Designing a minibinder against glycine cleavage system H protein

The binder covers a patch of the glycine cleavage system H protein from Paenibacillaceae where strands, loops and short helical stretches meet, exposing hydrophobic side chains beside polar and charged ones.

Target sequence: MEIVQEYKYSEGHIWVRIDGNRATIGLTDFAQEEFGIIVFIELPEVGEKLTAGEPLGSMESVKTVTELYAPLSGQVLDINRELGSNPGLINMSPYHKGWILTMALEDPSELDGLWDAARYEQTYAHE

Starting binder, 66 residues: GLSVAEEIEKFLDSLGKLPKPTKEYLKSKFKEYDDNPEFQKTFEENKDVLSAEDLIEKMMLFILQQ

Predicted complex (target, then binder):
Amino acid sequence: MEIVQEYKYSEGHIWVRIDGNRATIGLTDFAQEEFGIIVFIELPEVGEKLTAGEPLGSMESVKTVTELYAPLSGQVLDINRELGSNPGLINMSPYHKGWILTMALEDPSELDGLWDAARYEQTYAHE
Amino acid sequence: GLSVAEEIEKFLDSLGKLPKPTKEYLKSKFKEYDDNPEFQKTFEENKDVLSAEDLIEKMMLFILQQ
């Protein structure tokens, strides 16, 4: 399992990089490997408000569709526009080219609910 | 006869459950690689062995690895 030690993680498999009052988010390496080849992703619009624990969008393989859940509440600042034509970037480069969106944090106290890399790894790589 | 991309499109159309934008995305990607000999070989080796869903996923994996 590839992991970035400096990131925070949600139970819903979203990695979070914190930069001051902003966050960048994406799908973990573990989750993309378990889900399969992503052929479609539905993203929010710039300016849309996200609520922690609620859906922010969805992704699809040829076999299944799943919702992506917001790890934090706040406003979308930017989206990765390459994912519209190349959603497989999430499979090939989950922590770098496969980033999904950046957002402004509405409630920094929500960071306390995120997991560090060790806890995420222990929870899902345990077998 | 049909090209590899045209044969794959028949599998895509048979799946029924994929949204139209997703089908159009897949058709466009497969058409891009239709003249690639290794793409053609991968399809021919697997089309009679894999389910439609597994075949399509295998062909997408080939494309992503290019």

All structures and binding outcomes here come from computer models, with nothing measured. Each trial makes replacements in the reference, meaning the best binder so far, and is compared with it.

1. Binder Leu26, in helix 2, rests against target Val39. What does L26H do? Result: It is predicted to impair binding, so leucine stays. No reliable complex emerges, perhaps because polar histidine is a poor partner for valine.

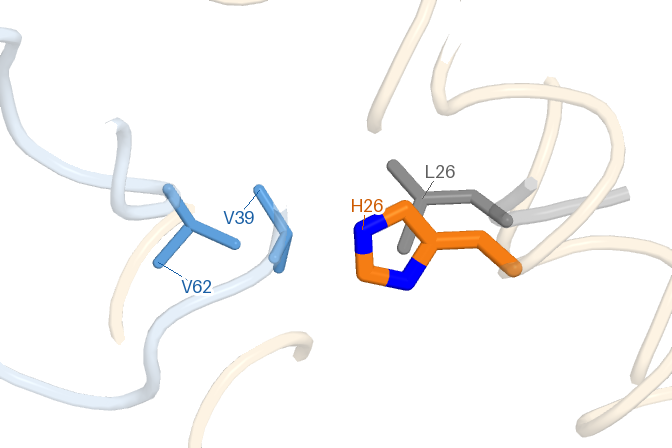
L26H near target Val39 and Val62, with the old side chain gray, the new one orange and target residues blue. Throughout, dashed lines are the polar contacts of just the one model drawn; the text follows the consensus of the predictions, so the two can differ.

2. In binder helix 2, Thr22 touches target Val39 and Phe40 and hydrogen-bonds to target Glu60, while Lys23 has no steady contact. How does T22A/K23S fare? Result: The pair is predicted to improve binding and enters the reference. Ala22 keeps only the Val39 contact, Ser23 makes no lasting one, and binder Pro21 now meets target Phe40. A smaller residue 22 may let the helix settle better, though neither replacement is tested alone.

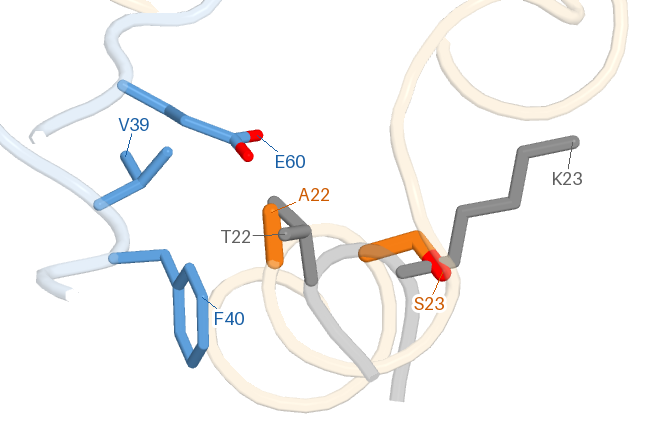
T22A/K23S with target Val39, Phe40 and Glu60.

3. Binder Leu64, in helix 4, lies against target Ile37, Gly88 and Met92. What follows from L64F? Result: This variant is predicted to bind more tightly and becomes the reference. Phe64 keeps those partners and adds target Asn91, suggesting that the ring covers the patch more fully. Binder Pro19 gains target Phe40, and binder Tyr25 gains target Asn86 and a hydrogen bond to the Gly88 backbone. Binder Ile56 loses its packing against target Val62.

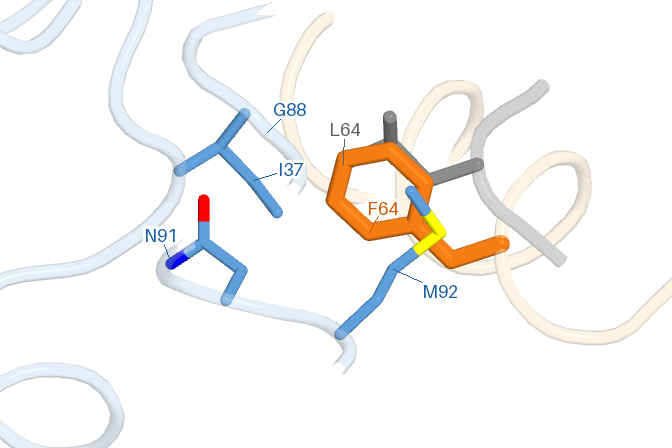
L64F with target Ile37, Gly88, Asn91 and Met92.

4. Binder Ala22 and Tyr25 both touch target Val39, and the tyrosine also engages target Asn86, Pro87 and Gly88. What happens with A22E/Y25D? Result: It is predicted to weaken binding greatly and is dropped. The model cannot place the binder with confidence; burying charges and losing the aromatic ring are both plausible costs.

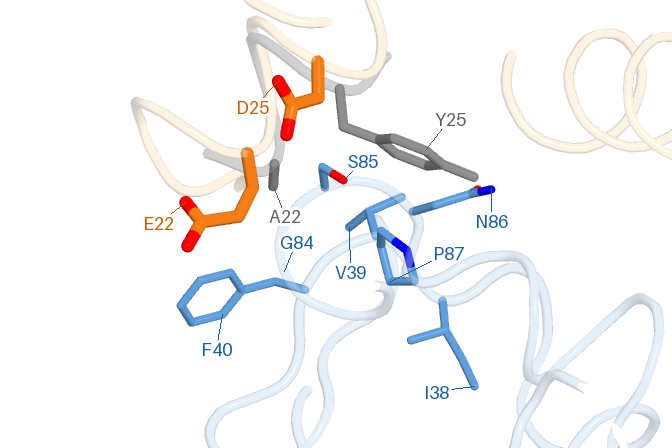
A22E/Y25D laid onto the earlier design's pose, near target Val39, Phe40, Asn86 and Pro87.

5. Binder Ile56, in helix 4, now only grazes target Val62. Does I56R matter? Result: Much weaker binding is predicted, with no dependable pose, and isoleucine stays. So faint a contact does not explain this, but a long, charged arginine might disturb the binder's own packing.

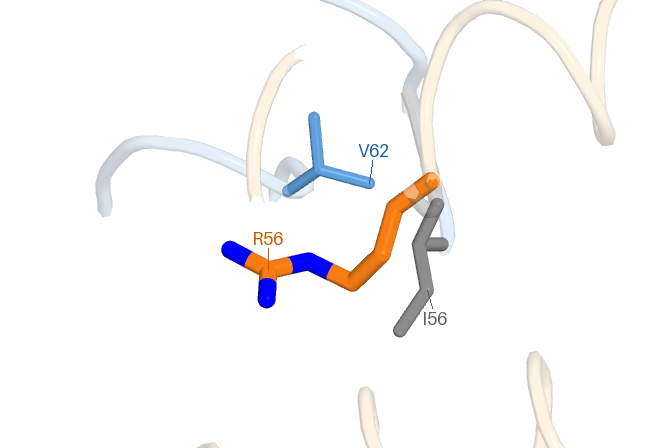
I56R beside target Val62.

6. Binder Leu18, in a loop, contacts target Val62, and binder Ala22 contacts target Val39. What comes of L18N/A22L? Result: The pair is predicted to impair binding severely and is set aside. The bound arrangement is uncertain. Asparagine may forfeit hydrophobic contact, leucine may crowd position 22, or both.

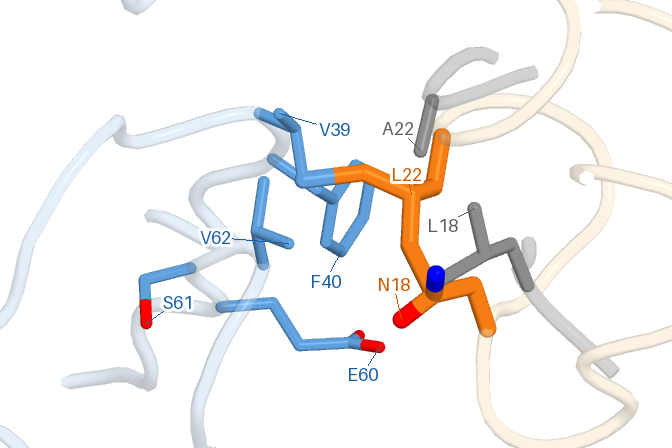
L18N/A22L with target Val39, Phe40, Glu60 and Val62.

7. Binder Glu57, in helix 4, lies along target Ile37, Val62 and Lys63, forming a salt bridge with the lysine. What does E57G change? Result: The variant is predicted to bind far more weakly, so Glu57 remains. No trustworthy complex forms, probably because glycine gives up both packing and charge and can loosen a helix.

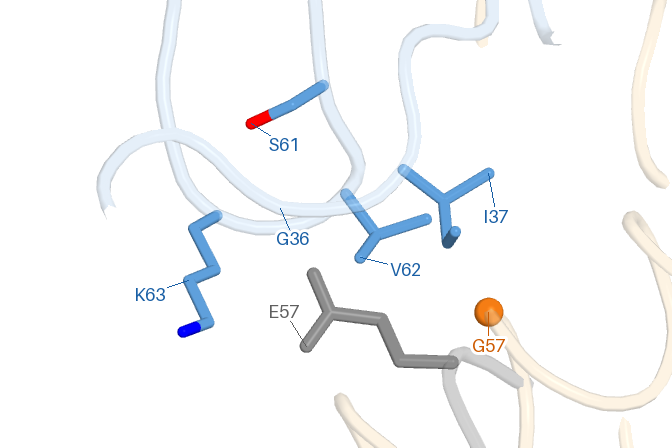
E57G with target Ile37, Val62 and Lys63.

8. Binder Glu53, a helical turn earlier, touches target Val62 and Lys63. How does the shorter acid of E53D compare? Result: It is predicted to weaken binding and is not kept. Asp53 touches only Val62. Binder Ile56 regains that valine, but binder Pro19 and Glu57 lose packing against target Phe40 and Lys63, respectively. Holding the charge nearer the backbone may unsettle the fit.

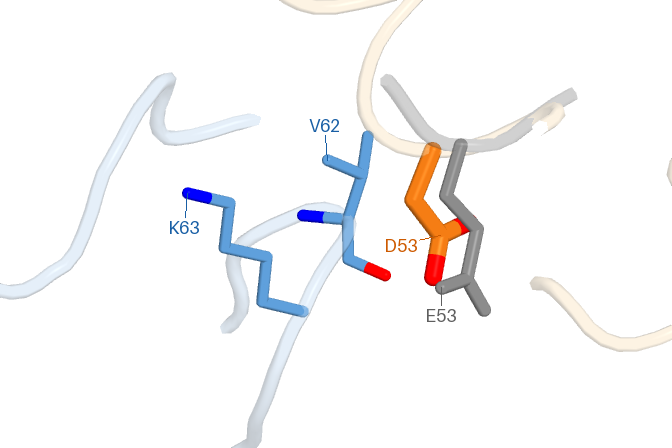
E53D beside target Val62 and Lys63.

9. Binder Leu18 meets target Val62, and binder Pro21, early in helix 2, meets target Phe40. What is the effect of L18F/P21Q? Result: Weaker binding is predicted, and the reference stands. Both new residues keep the old partners, and binder Ile56 reaches target Val62, but binder Pro19 leaves target Phe40. The altered shapes may shift the loop unfavorably.

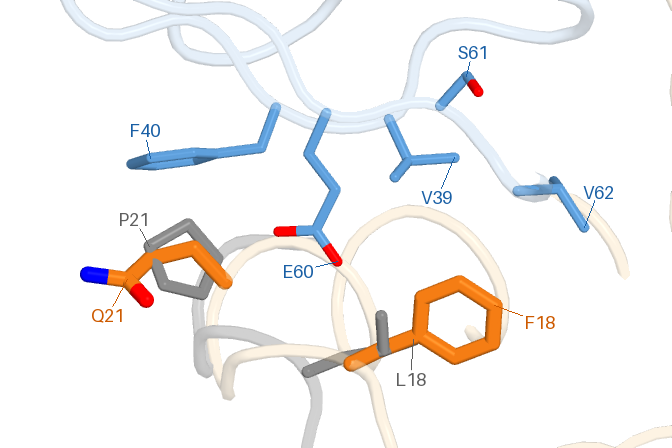
L18F/P21Q with target Phe40, Glu60 and Val62.

10. Binder Glu57 spans target Ile37, Val62 and Lys63. What if E57D shortens it while keeping the charge? Result: This is predicted to impair binding, so glutamate is retained. Asp57 preserves the salt bridge and the Ile37 contact but no longer packs against Val62 or Lys63. Length appears to matter alongside charge.

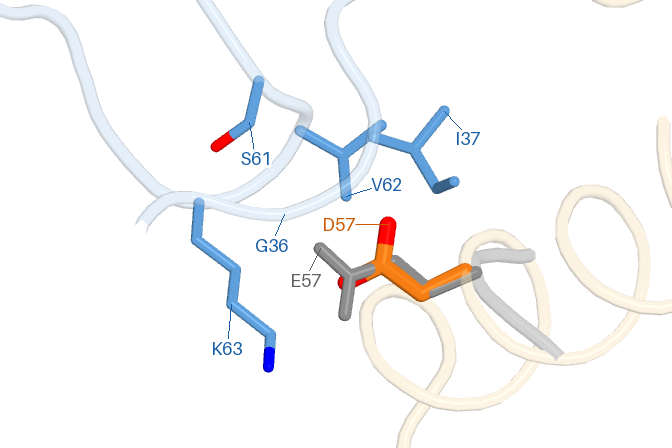
E57D with target Ile37, Val62 and Lys63.

11. Binder Met60 and Phe64, in helix 4, share target Ile37, and the ring also covers target Gly88, Asn91 and Met92. Where does M60Y/F64M lead? Result: It is predicted to weaken binding sharply and is discarded. With no reliable pose, crowding by tyrosine and loss of the flat ring at 64 both remain possible causes.

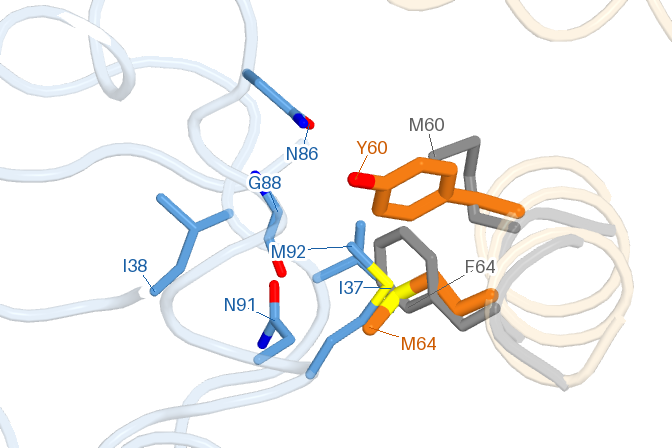
M60Y/F64M laid onto the earlier design's pose, near target Ile37, Gly88, Asn91 and Met92.

12. Binder Leu26 sits against target Val39, and binder Leu61, in helix 4, against target Ile37. How does L26E/L61N perform? Result: The variant is predicted to bind much more weakly, and both leucines stay. Its placement is unclear, but polar groups would likely shed water here without finding hydrogen-bond partners.

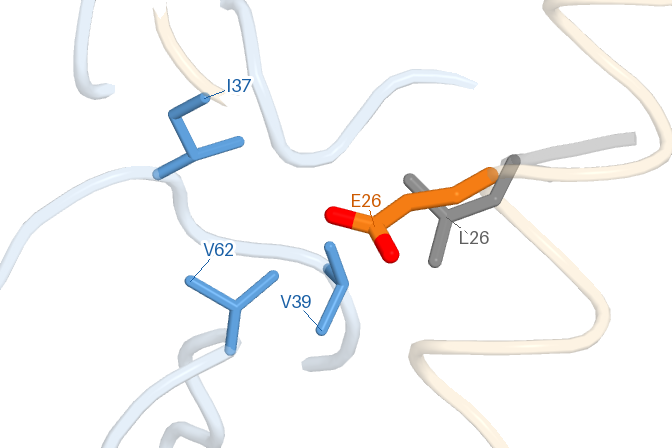
L26E with target Ile37, Val39 and Val62.

13. Binder Glu53 touches target Val62 and Lys63 without forming a salt bridge. What does E53A bring? Result: It is predicted to strengthen binding and is carried forward. Ala53 touches only Lys63, so added contact is not the explanation. Alanine favors helices more than either acid tried here, and may ease repulsion from binder Asp54 and Glu57.

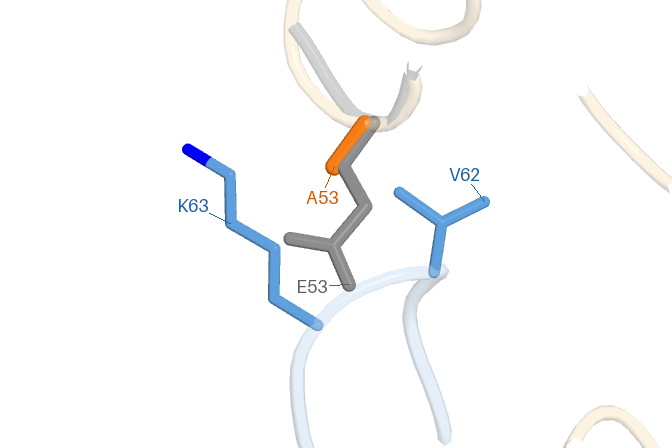
E53A beside target Val62 and Lys63.

14. Binder Tyr25 now nestles against target Val39, Ser85, Asn86 and Pro87 and hydrogen-bonds to the target Gly88 backbone. How does Y25W compare? Result: It is predicted to impair binding greatly, and tyrosine stays. No convincing complex is found. Tryptophan is bulkier and lacks the hydroxyl, so it may spoil both fit and hydrogen bonding.

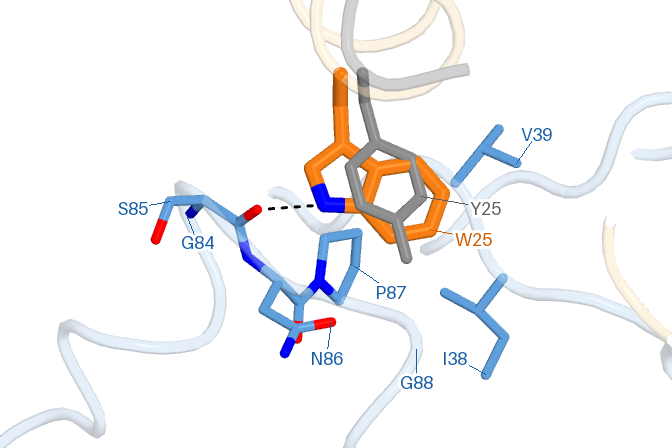
Y25W with target Val39, Ser85, Asn86, Pro87 and Gly88.

15. Binder Phe11, in helix 1, has no lasting target contact. Does F11A make a difference? Result: Predicted binding is essentially unchanged, and the reference keeps Phe11. Alanine does not engage the target either, which probably explains the indifference.

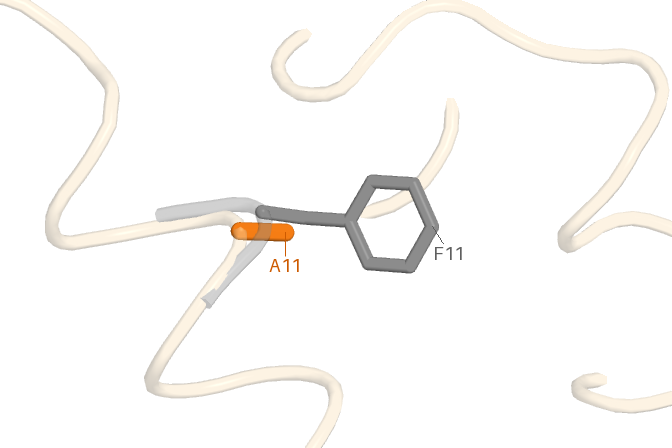
F11A, with no target residue close enough to draw.

16. Binder Ala22 touches target Val39, while binder Glu57 engages target Ile37, Val62 and Lys63. What about A22Y/E57D? Result: Far weaker binding is predicted, without a secure pose, and neither replacement is kept. E57D alone did less harm in an earlier reference, suggesting that tyrosine adds crowding at position 22.

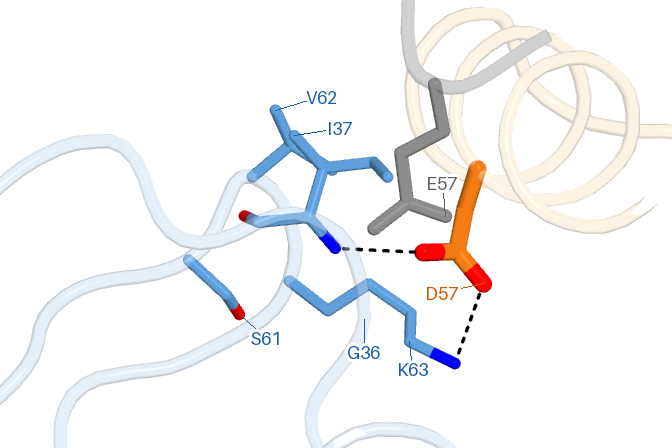
E57D, one replacement of the pair, near target Ile37, Val62 and Lys63.

17. Neither binder Ile8, in helix 1, nor binder Glu32, in helix 2, steadily touches the target. What does I8L/E32G do? Result: The pair is predicted to improve binding and joins the reference. The new residues also lack steady target contacts, so the interface offers no explanation. Either might act through the binder's fold.

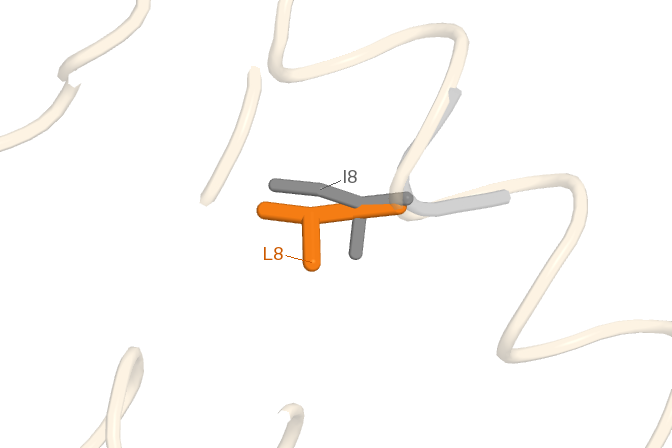
I8L, with no target residue near enough to show.

18. Binder Pro21 and Ala22 rest on target Phe40 and Val39, respectively. How does P21L/A22T, which restores the original threonine, fare? Result: It is predicted to weaken binding greatly and is dropped. Leu21 keeps Phe40, while Thr22 trades Val39 for a hydrogen bond to target Glu60. Binder Leu18, Pro19 and Tyr25 lose target Val62, Phe40 and Asn86, respectively. The hydrogen bond seems not to repay the lost packing, though either replacement could be responsible.

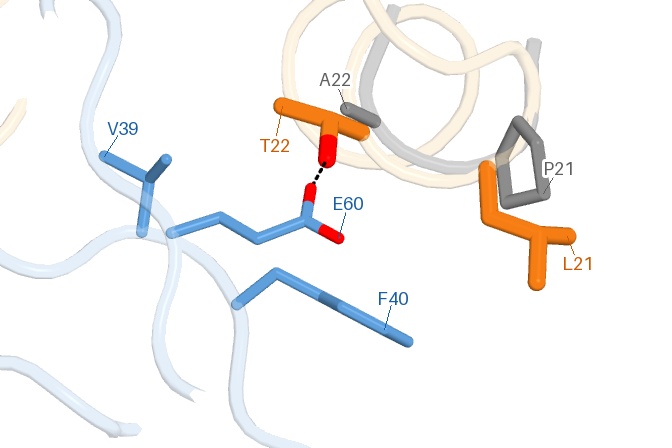
P21L/A22T near target Val39, Phe40 and Glu60, with the old binder laid onto the new pose.

19. Binder Asp54, in helix 4, forms a salt bridge with target Lys63, and binder Ile56 just brushes target Val62. What follows from D54T/I56T? Result: The variant is predicted to bind more weakly and is not adopted. Thr54 hydrogen-bonds to Lys63, and Thr56 contacts Val62. The cost may lie in the lost charge pair or in threonine's poor suitability for helices.

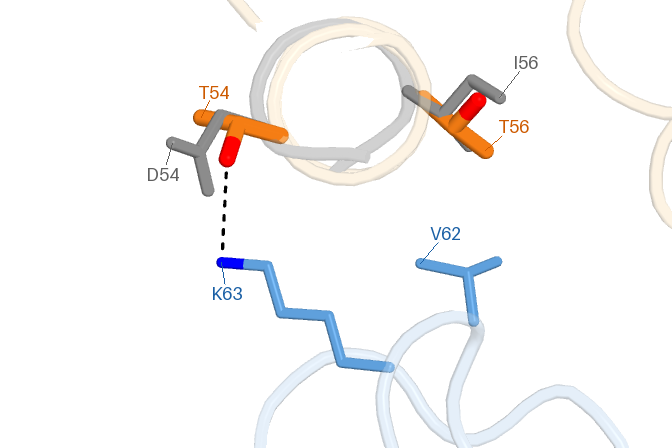
D54T/I56T beside target Val62 and Lys63.

The best design overall is the reference from trial 17. It carries I8L/T22A/K23S/E32G/E53A/L64F and is predicted to bind far more tightly than the start, with a confidently modelled interface.

Final sequence: GLSVAEELEKFLDSLGKLPKPASEYLKSKFKGYDDNPEFQKTFEENKDVLSAADLIEKMMLFIFQQ

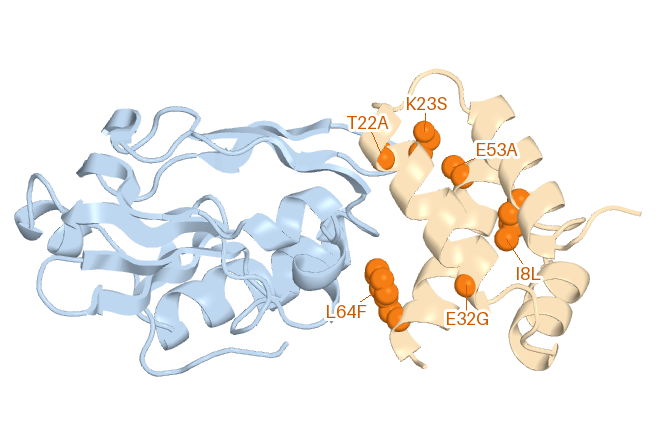
The final complex, with the target pale blue, the binder pale orange and side chains that differ from the start as orange spheres.

The predictions favor a closely fitted hydrophobic face. Binder Leu15 and Leu18 cover target Val62, binder Pro19 and Pro21 meet target Phe40, and a small Ala22 joins binder Leu26 against target Val39. Binder Met60, Leu61 and Phe64 gather around target Ile37, with phenylalanine preferred over leucine at 64. Tyrosine suits binder position 25, where it both packs and bonds to the target backbone. Several of these assignments rest only on contacts or paired replacements.

Near target Lys63, the predictions favor a full-length glutamate at binder position 57, probably an acid at 54, and alanine over an acid at 53. They argue against polar residues on the hydrophobic face, tryptophan at 25, arginine at 56 and, on the evidence of paired replacements, side chains larger than alanine at 22.